# Mutations at the interface of a nanobody and a Flavobacterium thioredoxin domain-containing protein

The surface covered by this nanobody (VHH) runs across a helix, the following loop and neighboring strands of its target, a thioredoxin domain-containing protein from Flavobacterium. Every effect reported here rests on a computed assessment of a predicted complex, so neither structures nor outcomes are measured.

Target sequence: MKNLKLVVALFLVSFGAFAQTESKVYAVVTKADWCPTCKEHGTRVITEVLPLYKEPVVSILVYDVTDSETKKASSVALESLGIDKEITKRNVTGEIAFINAKTKKIISRISVAKSNEQIKKAFDQAIIKSKLN

Starting binder sequence: QVQLQESGGGLVQAGGSLRLSCAASGSPISKNTVTWYRQAPGKQREWVATMFDFAVLFYASSVEGRFTLSRDNAKNTVYLQMNSLKPEDTAVYYCNLVKRGRRYWGQGTQVTVSS

Backbone model:
Amino acid sequence: MKNLKLVVALFLVSFGAFAQTESKVYAVVTKADWCPTCKEHGTRVITEVLPLYKEPVVSILVYDVTDSETKKASSVALESLGIDKEITKRNVTGEIAFINAKTKKIISRISVAKSNEQIKKAFDQAIIKSKLN
Amino acid sequence: QVQLQESGGGLVQAGGSLRLSCAASGSPISKNTVTWYRQAPGKQREWVATMFDFAVLFYASSVEGRFTLSRDNAKNTVYLQMNSLKPEDTAVYYCNLVKRGRRYWGQGTQVTVSS
């Protein structure tokens, strides 16, 4: 009994020590202070949905297009991750874009105007799709 | 198991500054979302600011430019630096941490801004 438990523990330790998640999604929130959708829905999404998703599987990022200064400042992280071109070619406020961290390609998008359940489903589907590629 | 302790509140004149602390135990703040809320007497709890685990920051429009979030991972503490305080900022300030879909609250710290 003790010897069998020791063998099982050694196998579990070996697998656990070398296993790590390979999937990662960048969830890029495009916002602006003048955006009506952001004003109406932003607080809800920030406080009720986004906190459910965290590292290492999801990185939350912000692209703030309120003015040229906020746009420049918020694009620095996007550029460092190699995803700025995918985000900036659409430039729609009040939207979450899900990007595969490995391929740097858009997985999907959803408006913050959608329900919490729809946004959560979009997160969960983006995570699943990131594992397939 | 997760516990949060707010501190740093007090009485301050309008235009003054305070720094609030939210010290956490039982989970690293660097791996969780930490949010500040406030509640004035007779009013609903109001969102103030959120720090995500990737250090992305969101602020309510009423405090943006005046309040600044920061953290010290070694002390497992999130800070809210409050500058240019107004009487409207008078409230009990609470920090909140989300872990595995569950919210944990501190006891709150009173901030009073006199005119």

Numbering is sequential along each chain and follows no antibody scheme. In the starting model, the binder's framework residue W47 lies against target T43, I46 and T47. In CDR2, the second binding loop, T50 meets target I46, F52 covers target I46, L50, P51 and I60, and F58 rests on target K31, I46 and V62. Binder T33 in CDR1 and V98 in CDR3 both contact target P51. Each candidate is made from the current lead, initially this design, and compared with it.

## T50I+F58L+R103G

In the T50I+F58L+R103G variant, the binder's predicted hold on the target is far weaker. The mutations alter both T50 and F58 beside target I46 and remove the hydrogen bond from binder R103 to the backbone of target T47. The candidate cannot be placed reliably, so its contacts are unknown, and no single mutation can be blamed.

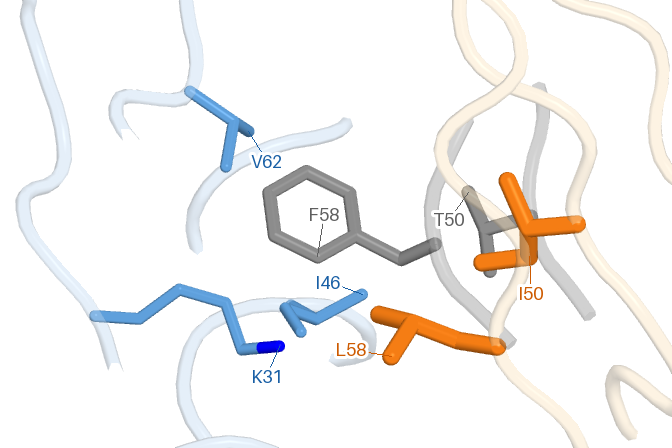
Binder F58L and T50I near target K31, I46 and V62, with old side chains in gray, new ones in orange and target residues in blue. These views use one predicted model apiece and draw its polar contacts as dashes; the text goes by what most predictions agree on, which may be fewer bonds.

## F58R

The binder bearing F58R is expected to stick to the target less well than the current lead. Its pose is uncertain, but a cation plausibly makes a poor replacement for a ring that lies on nonpolar target I46 and V62, next to positively charged target K31.

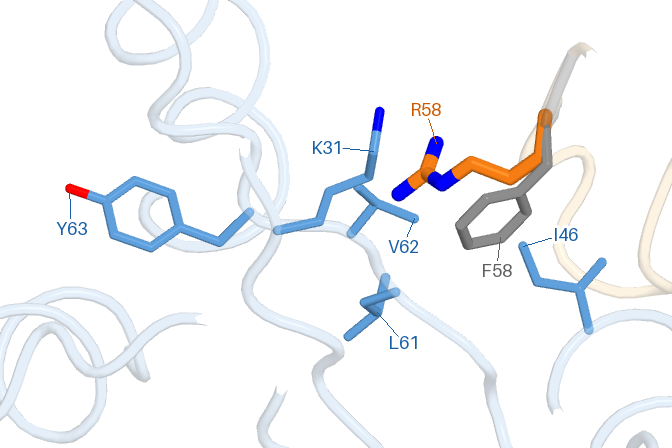
Binder F58R, superimposed on the earlier pose, with target K31, I46, L61, V62 and Y63.

## T33S+T50I+D53E

T33S+T50I+D53E, compared with the current lead, is predicted to reduce affinity. It removes a methyl group near target P51, adds bulk near target I46 and lengthens an acidic side chain already close to target E55. Any of these could contribute, and there is no dependable pose to distinguish them.

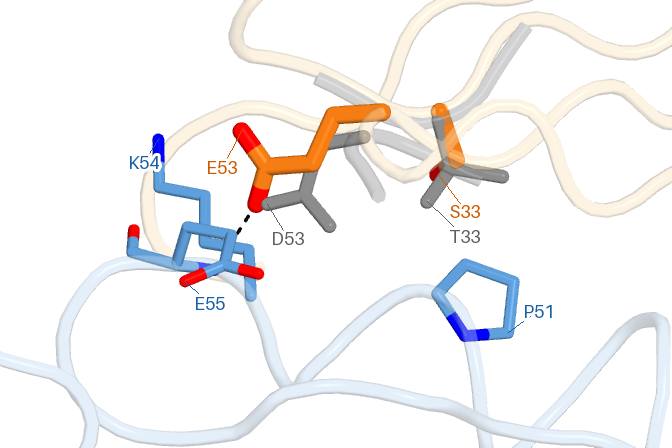
Binder D53E and T33S with target P51, K54 and E55.

## T50M

For T50M, the computed effect on binding is unfavorable. The original threonine contacts target I46, whereas the methionine's placement is unresolved. This single mutation suggests that binder position 50 suits a short side chain better than a long, flexible one.

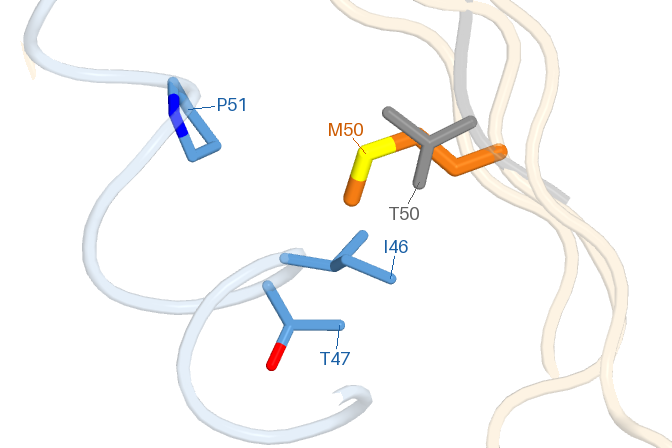
Binder T50M beside target I46, T47 and P51.

## K31D+T50R

With K31D+T50R, the binder's modelled grip is much weaker. Binder K31 only grazes target K54 beforehand, so a bulky, charged arginine beside target I46 is the likelier cause. That remains an inference, since the mutations come together and yield no trustworthy pose. The starting design is still the current lead.

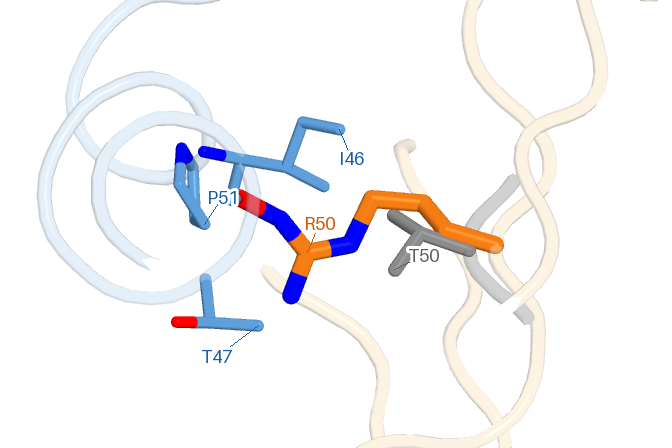
Binder T50R beside target I46, T47 and P51.

## F54V

The binder bearing F54V is predicted to stick better than the current lead, and it takes that role. Neither residue at binder position 54 contacts the target consistently. Elsewhere, binder V56 gains packing against target I60, and binder N32 loses its hydrogen bond to target K54. The benefit may be indirect, perhaps through the way CDR2 settles.

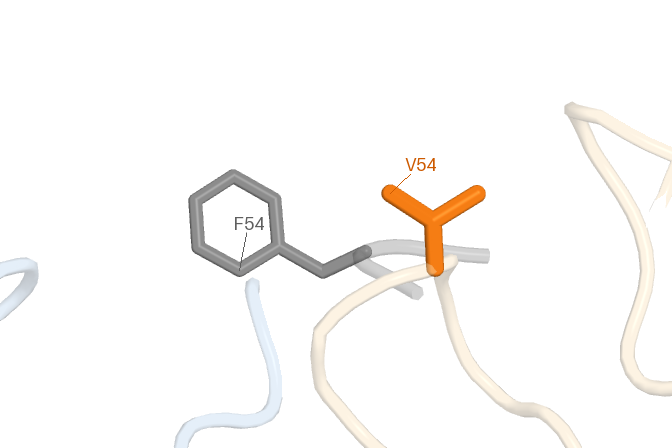
Binder F54V, with the old binder superimposed on the new pose and no target residue near enough to draw.

## F58S+K99D+G101A

F58S+K99D+G101A is predicted to lower affinity relative to the current lead. Binder D99 forms a salt bridge with target K54, and A101, like the glycine, skims target L52. However, S58 keeps only a marginal contact with target I46, and binder F52 loses target P51. The lost packing seems to outweigh the salt bridge and other gains, including a restored hydrogen bond from binder N32 to target K54.

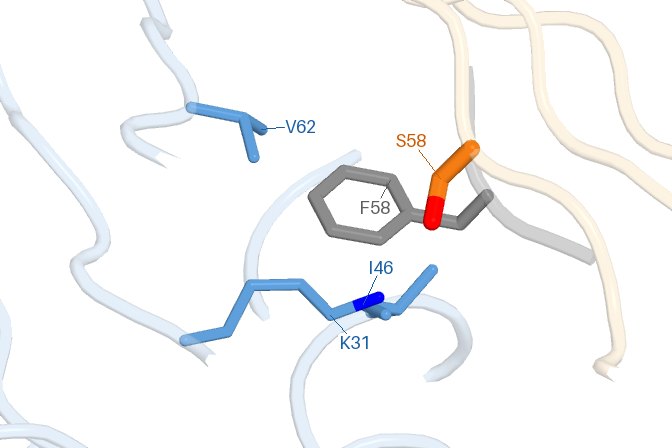
Binder F58S with target K31, I46 and V62.

## F58L+V98I+R100Q

The modelled effect of F58L+V98I+R100Q on binding is unfavorable. Binder L58 retains target I46 and V62 but loses target K31. Binder I98 still meets target P51, and Q100 removes a positive charge near target K54. Loss of the broad aromatic face is a reasonable explanation, although this candidate does not isolate it.

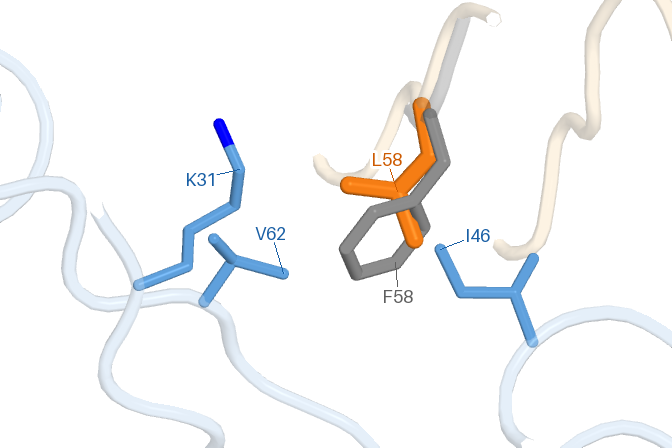
Binder F58L with target K31, I46 and V62.

## T33V+R103F

In the T33V+R103F variant, the predicted hold is essentially unchanged, and the current lead stays. Binder V33 reaches target K54 as well as P51, while F103 gives up the hydrogen bond to the backbone of target T47. Binder F52 also loses contact with target I46. These changes may offset one another, or each may matter little.

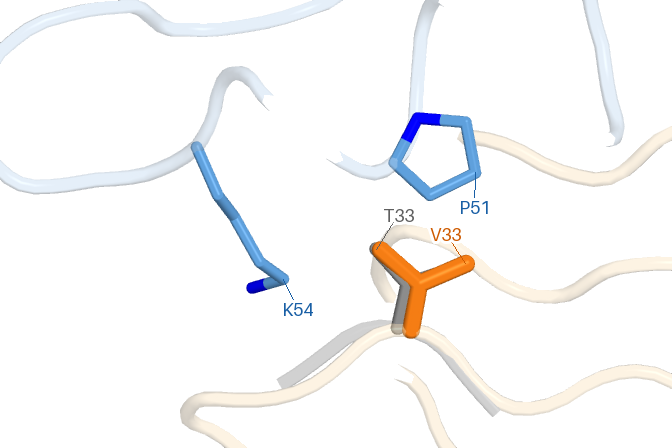
Binder T33V with target P51 and K54.

## R100D+G101R

The binder carrying R100D+G101R is expected to adhere better than the current lead, and both mutations are carried forward. Binder D100 has no stable partner, but the positive charge beside target K54 is gone. Where glycine only brushes target L52, R101 lies against target L52 and Y53 and forms a salt bridge with target D124. Binder V98 also gains target L52. Reduced repulsion and wider CDR3 contact could both contribute.

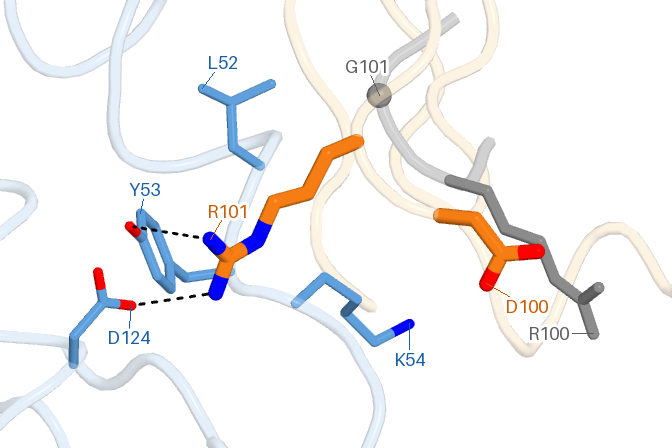
Binder G101R and R100D with target L52, Y53, K54 and D124.

## K31E

K31E, compared with the current lead, is predicted to preserve affinity, and it is not adopted. Either residue at binder position 31 makes only glancing contact with target K54. Opposite charges probably gain little when they meet so loosely.

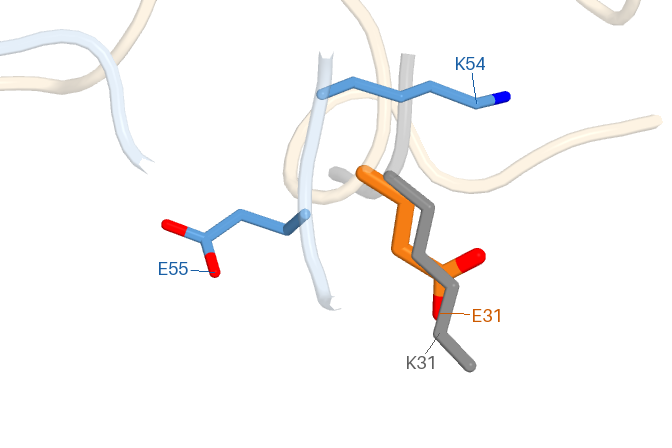
Binder K31E near target K54 and E55.

## T33I+F52I+F58I

For T33I+F52I+F58I, the computed effect on binding is strongly unfavorable. Binder I33 extends its contacts to target L50 and K54, but I52 keeps only target I60, and I58 only target I46. Binder V98 also loses target L52. Isoleucine is nonpolar like phenylalanine, so the loss suggests that the reach and flat shape of the rings matter on this surface.

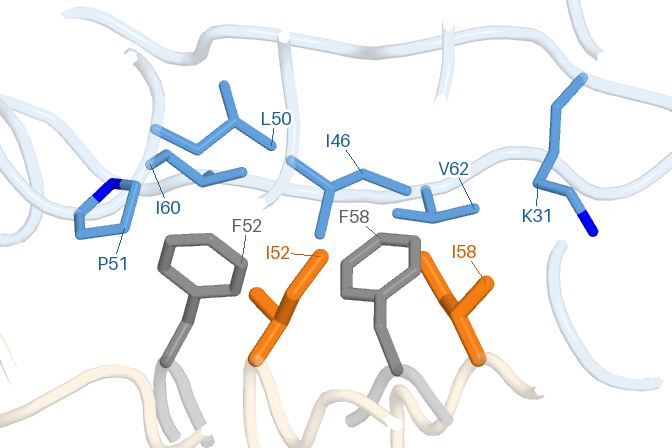
Binder F52I and F58I with target K31, I46, L50, P51, I60 and V62.

## V98F+R101L

In the V98F+R101L variant, the modelled hold is about the same, leaving the current lead in place. The pose shifts, and binder F98 keeps target P51 and L52 while adding a backbone hydrogen bond to target K54. Binder L101 loses target Y53 and D124 and scarcely reaches target L52. The salt bridge therefore appears dispensable, at least alongside F98.

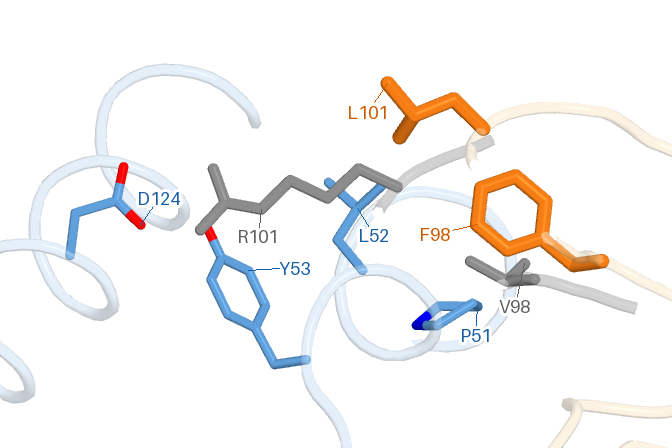
Binder V98F and R101L with target P51, L52, Y53 and D124.

## R103H

The binder bearing R103H is predicted to stick better than the current lead and replaces it. The arginine's hydrogen bond to the backbone of target T47 gives way to a faint contact with the same residue. These contacts do not explain the improvement.

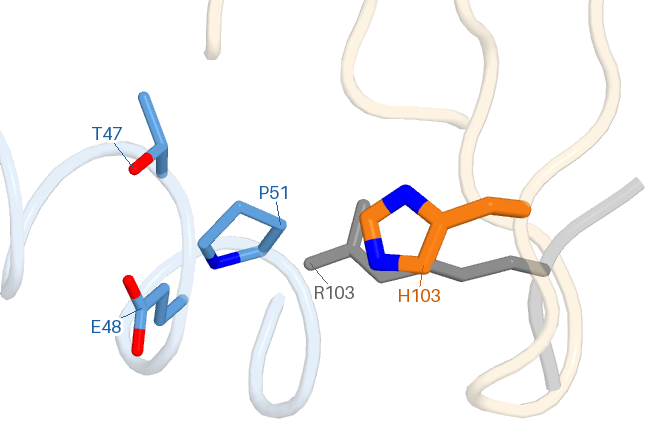
Binder R103H with target T47, E48 and P51.

## V98A

Relative to the current lead, V98A is predicted to reduce affinity. Alanine, like valine, contacts target P51, but the pose moves and binder H103 comes to rest on target L52. The larger valine may help seat CDR3 against the helix, which would also fit the tolerance of phenylalanine in V98F+R101L.

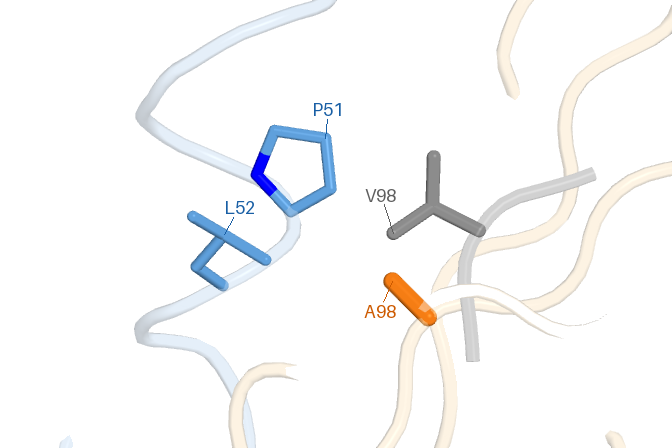
Binder V98A with target P51 and L52.

## T33V+D53S+V56T

The computed effect of T33V+D53S+V56T on binding is favorable, making this candidate the current lead. Binder V33 keeps target P51, and S53 removes a negative charge near target E55. Whereas binder V56 meets only target I60, T56 hydrogen-bonds to that residue's backbone and lies along target I60, L61 and V62. Threonine resembles valine in shape but carries a hydroxyl suited to an exposed strand edge.

Backbone hydrogen bonds from binder S30 and F52 to target K54 are lost, and binder E64 approaches the like-charged target D64. The strand contact and reduced repulsion at target E55 plausibly outweigh these costs, though no mutation can be credited alone.

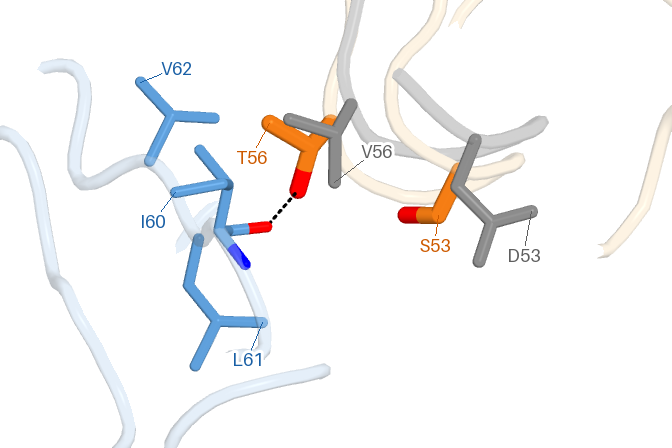
Binder V56T and D53S with target I60, L61 and V62.

## I29V+F58M

With I29V+F58M, the predicted hold is roughly unchanged, and the current lead is retained. Binder position 29 has no persistent contact before or after. Binder M58 keeps target I46 and V62 but loses target K31. Elsewhere, gains such as a hydrogen bond from binder R101 to target Y53 accompany lost packing at binder T50 and T56. Methionine's length and flexibility may let it stand in for the ring.

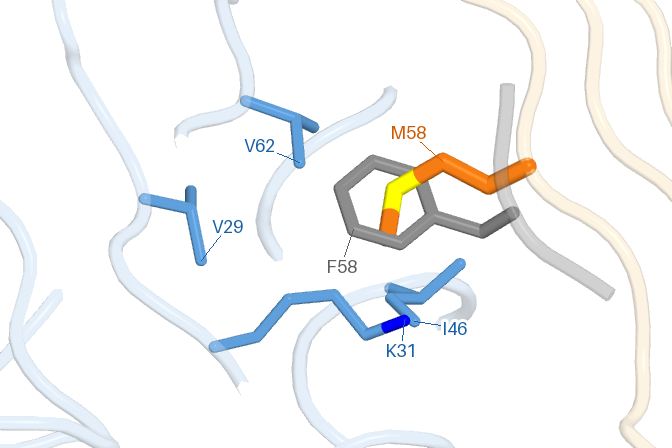
Binder F58M with target V29, K31, I46 and V62.

## Final design: T33V+D53S+F54V+V56T+R100D+G101R+R103H

The best design overall is the candidate that adds T33V+D53S+V56T to the earlier accepted mutations. It is predicted to bind far better than the starting design, and its interface is modelled with confidence.

Final binder sequence: QVQLQESGGGLVQAGGSLRLSCAASGSPISKNVVTWYRQAPGKQREWVATMFSVATLFYASSVEGRFTLSRDNAKNTVYLQMNSLKPEDTAVYYCNLVKDRRHYWGQGTQVTVSS

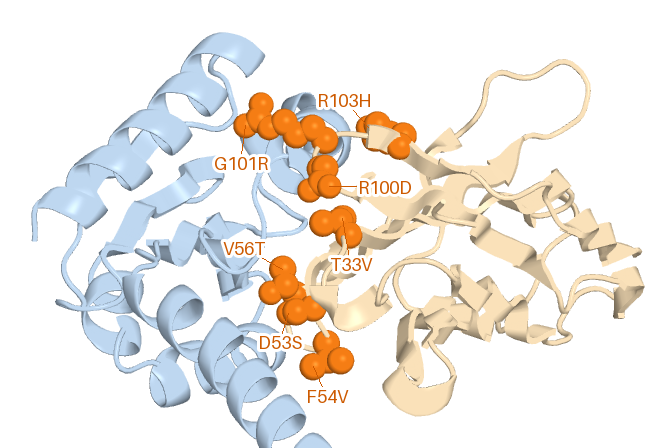
The final complex, with the target in pale blue, the binder in pale orange and side chains that differ from the start as orange spheres.

## What this target wants from a binder

The predictions favor broad nonpolar coverage of target I46, L50, P51, I60 and V62, supplied largely by binder W47, F52 and F58, although W47 is never varied. Every candidate with arginine, serine, leucine or isoleucine at binder position 58 fares worse, mostly in combination with other mutations, and only the methionine candidate keeps pace. Threonine is preferred at binder position 50, where all the larger replacements tried accompany losses. Over target P51, binder position 33 accepts threonine or valine, and position 98 appears to need more bulk than alanine.

Around this core, the favored design has threonine at binder position 56 to meet the strand backbone, and it avoids like charges at binder positions 53 and 100, near target E55 and K54 respectively. Binder R101 reaches target L52, but its salt bridge is not among the final contacts. Binder V54 and H103 each improve predicted binding for reasons the contacts leave unclear. Overall, the predictions favor keeping the aromatic core while adjusting its surroundings, and they disfavor placing a charge beside target I46 or trading core packing for a peripheral salt bridge.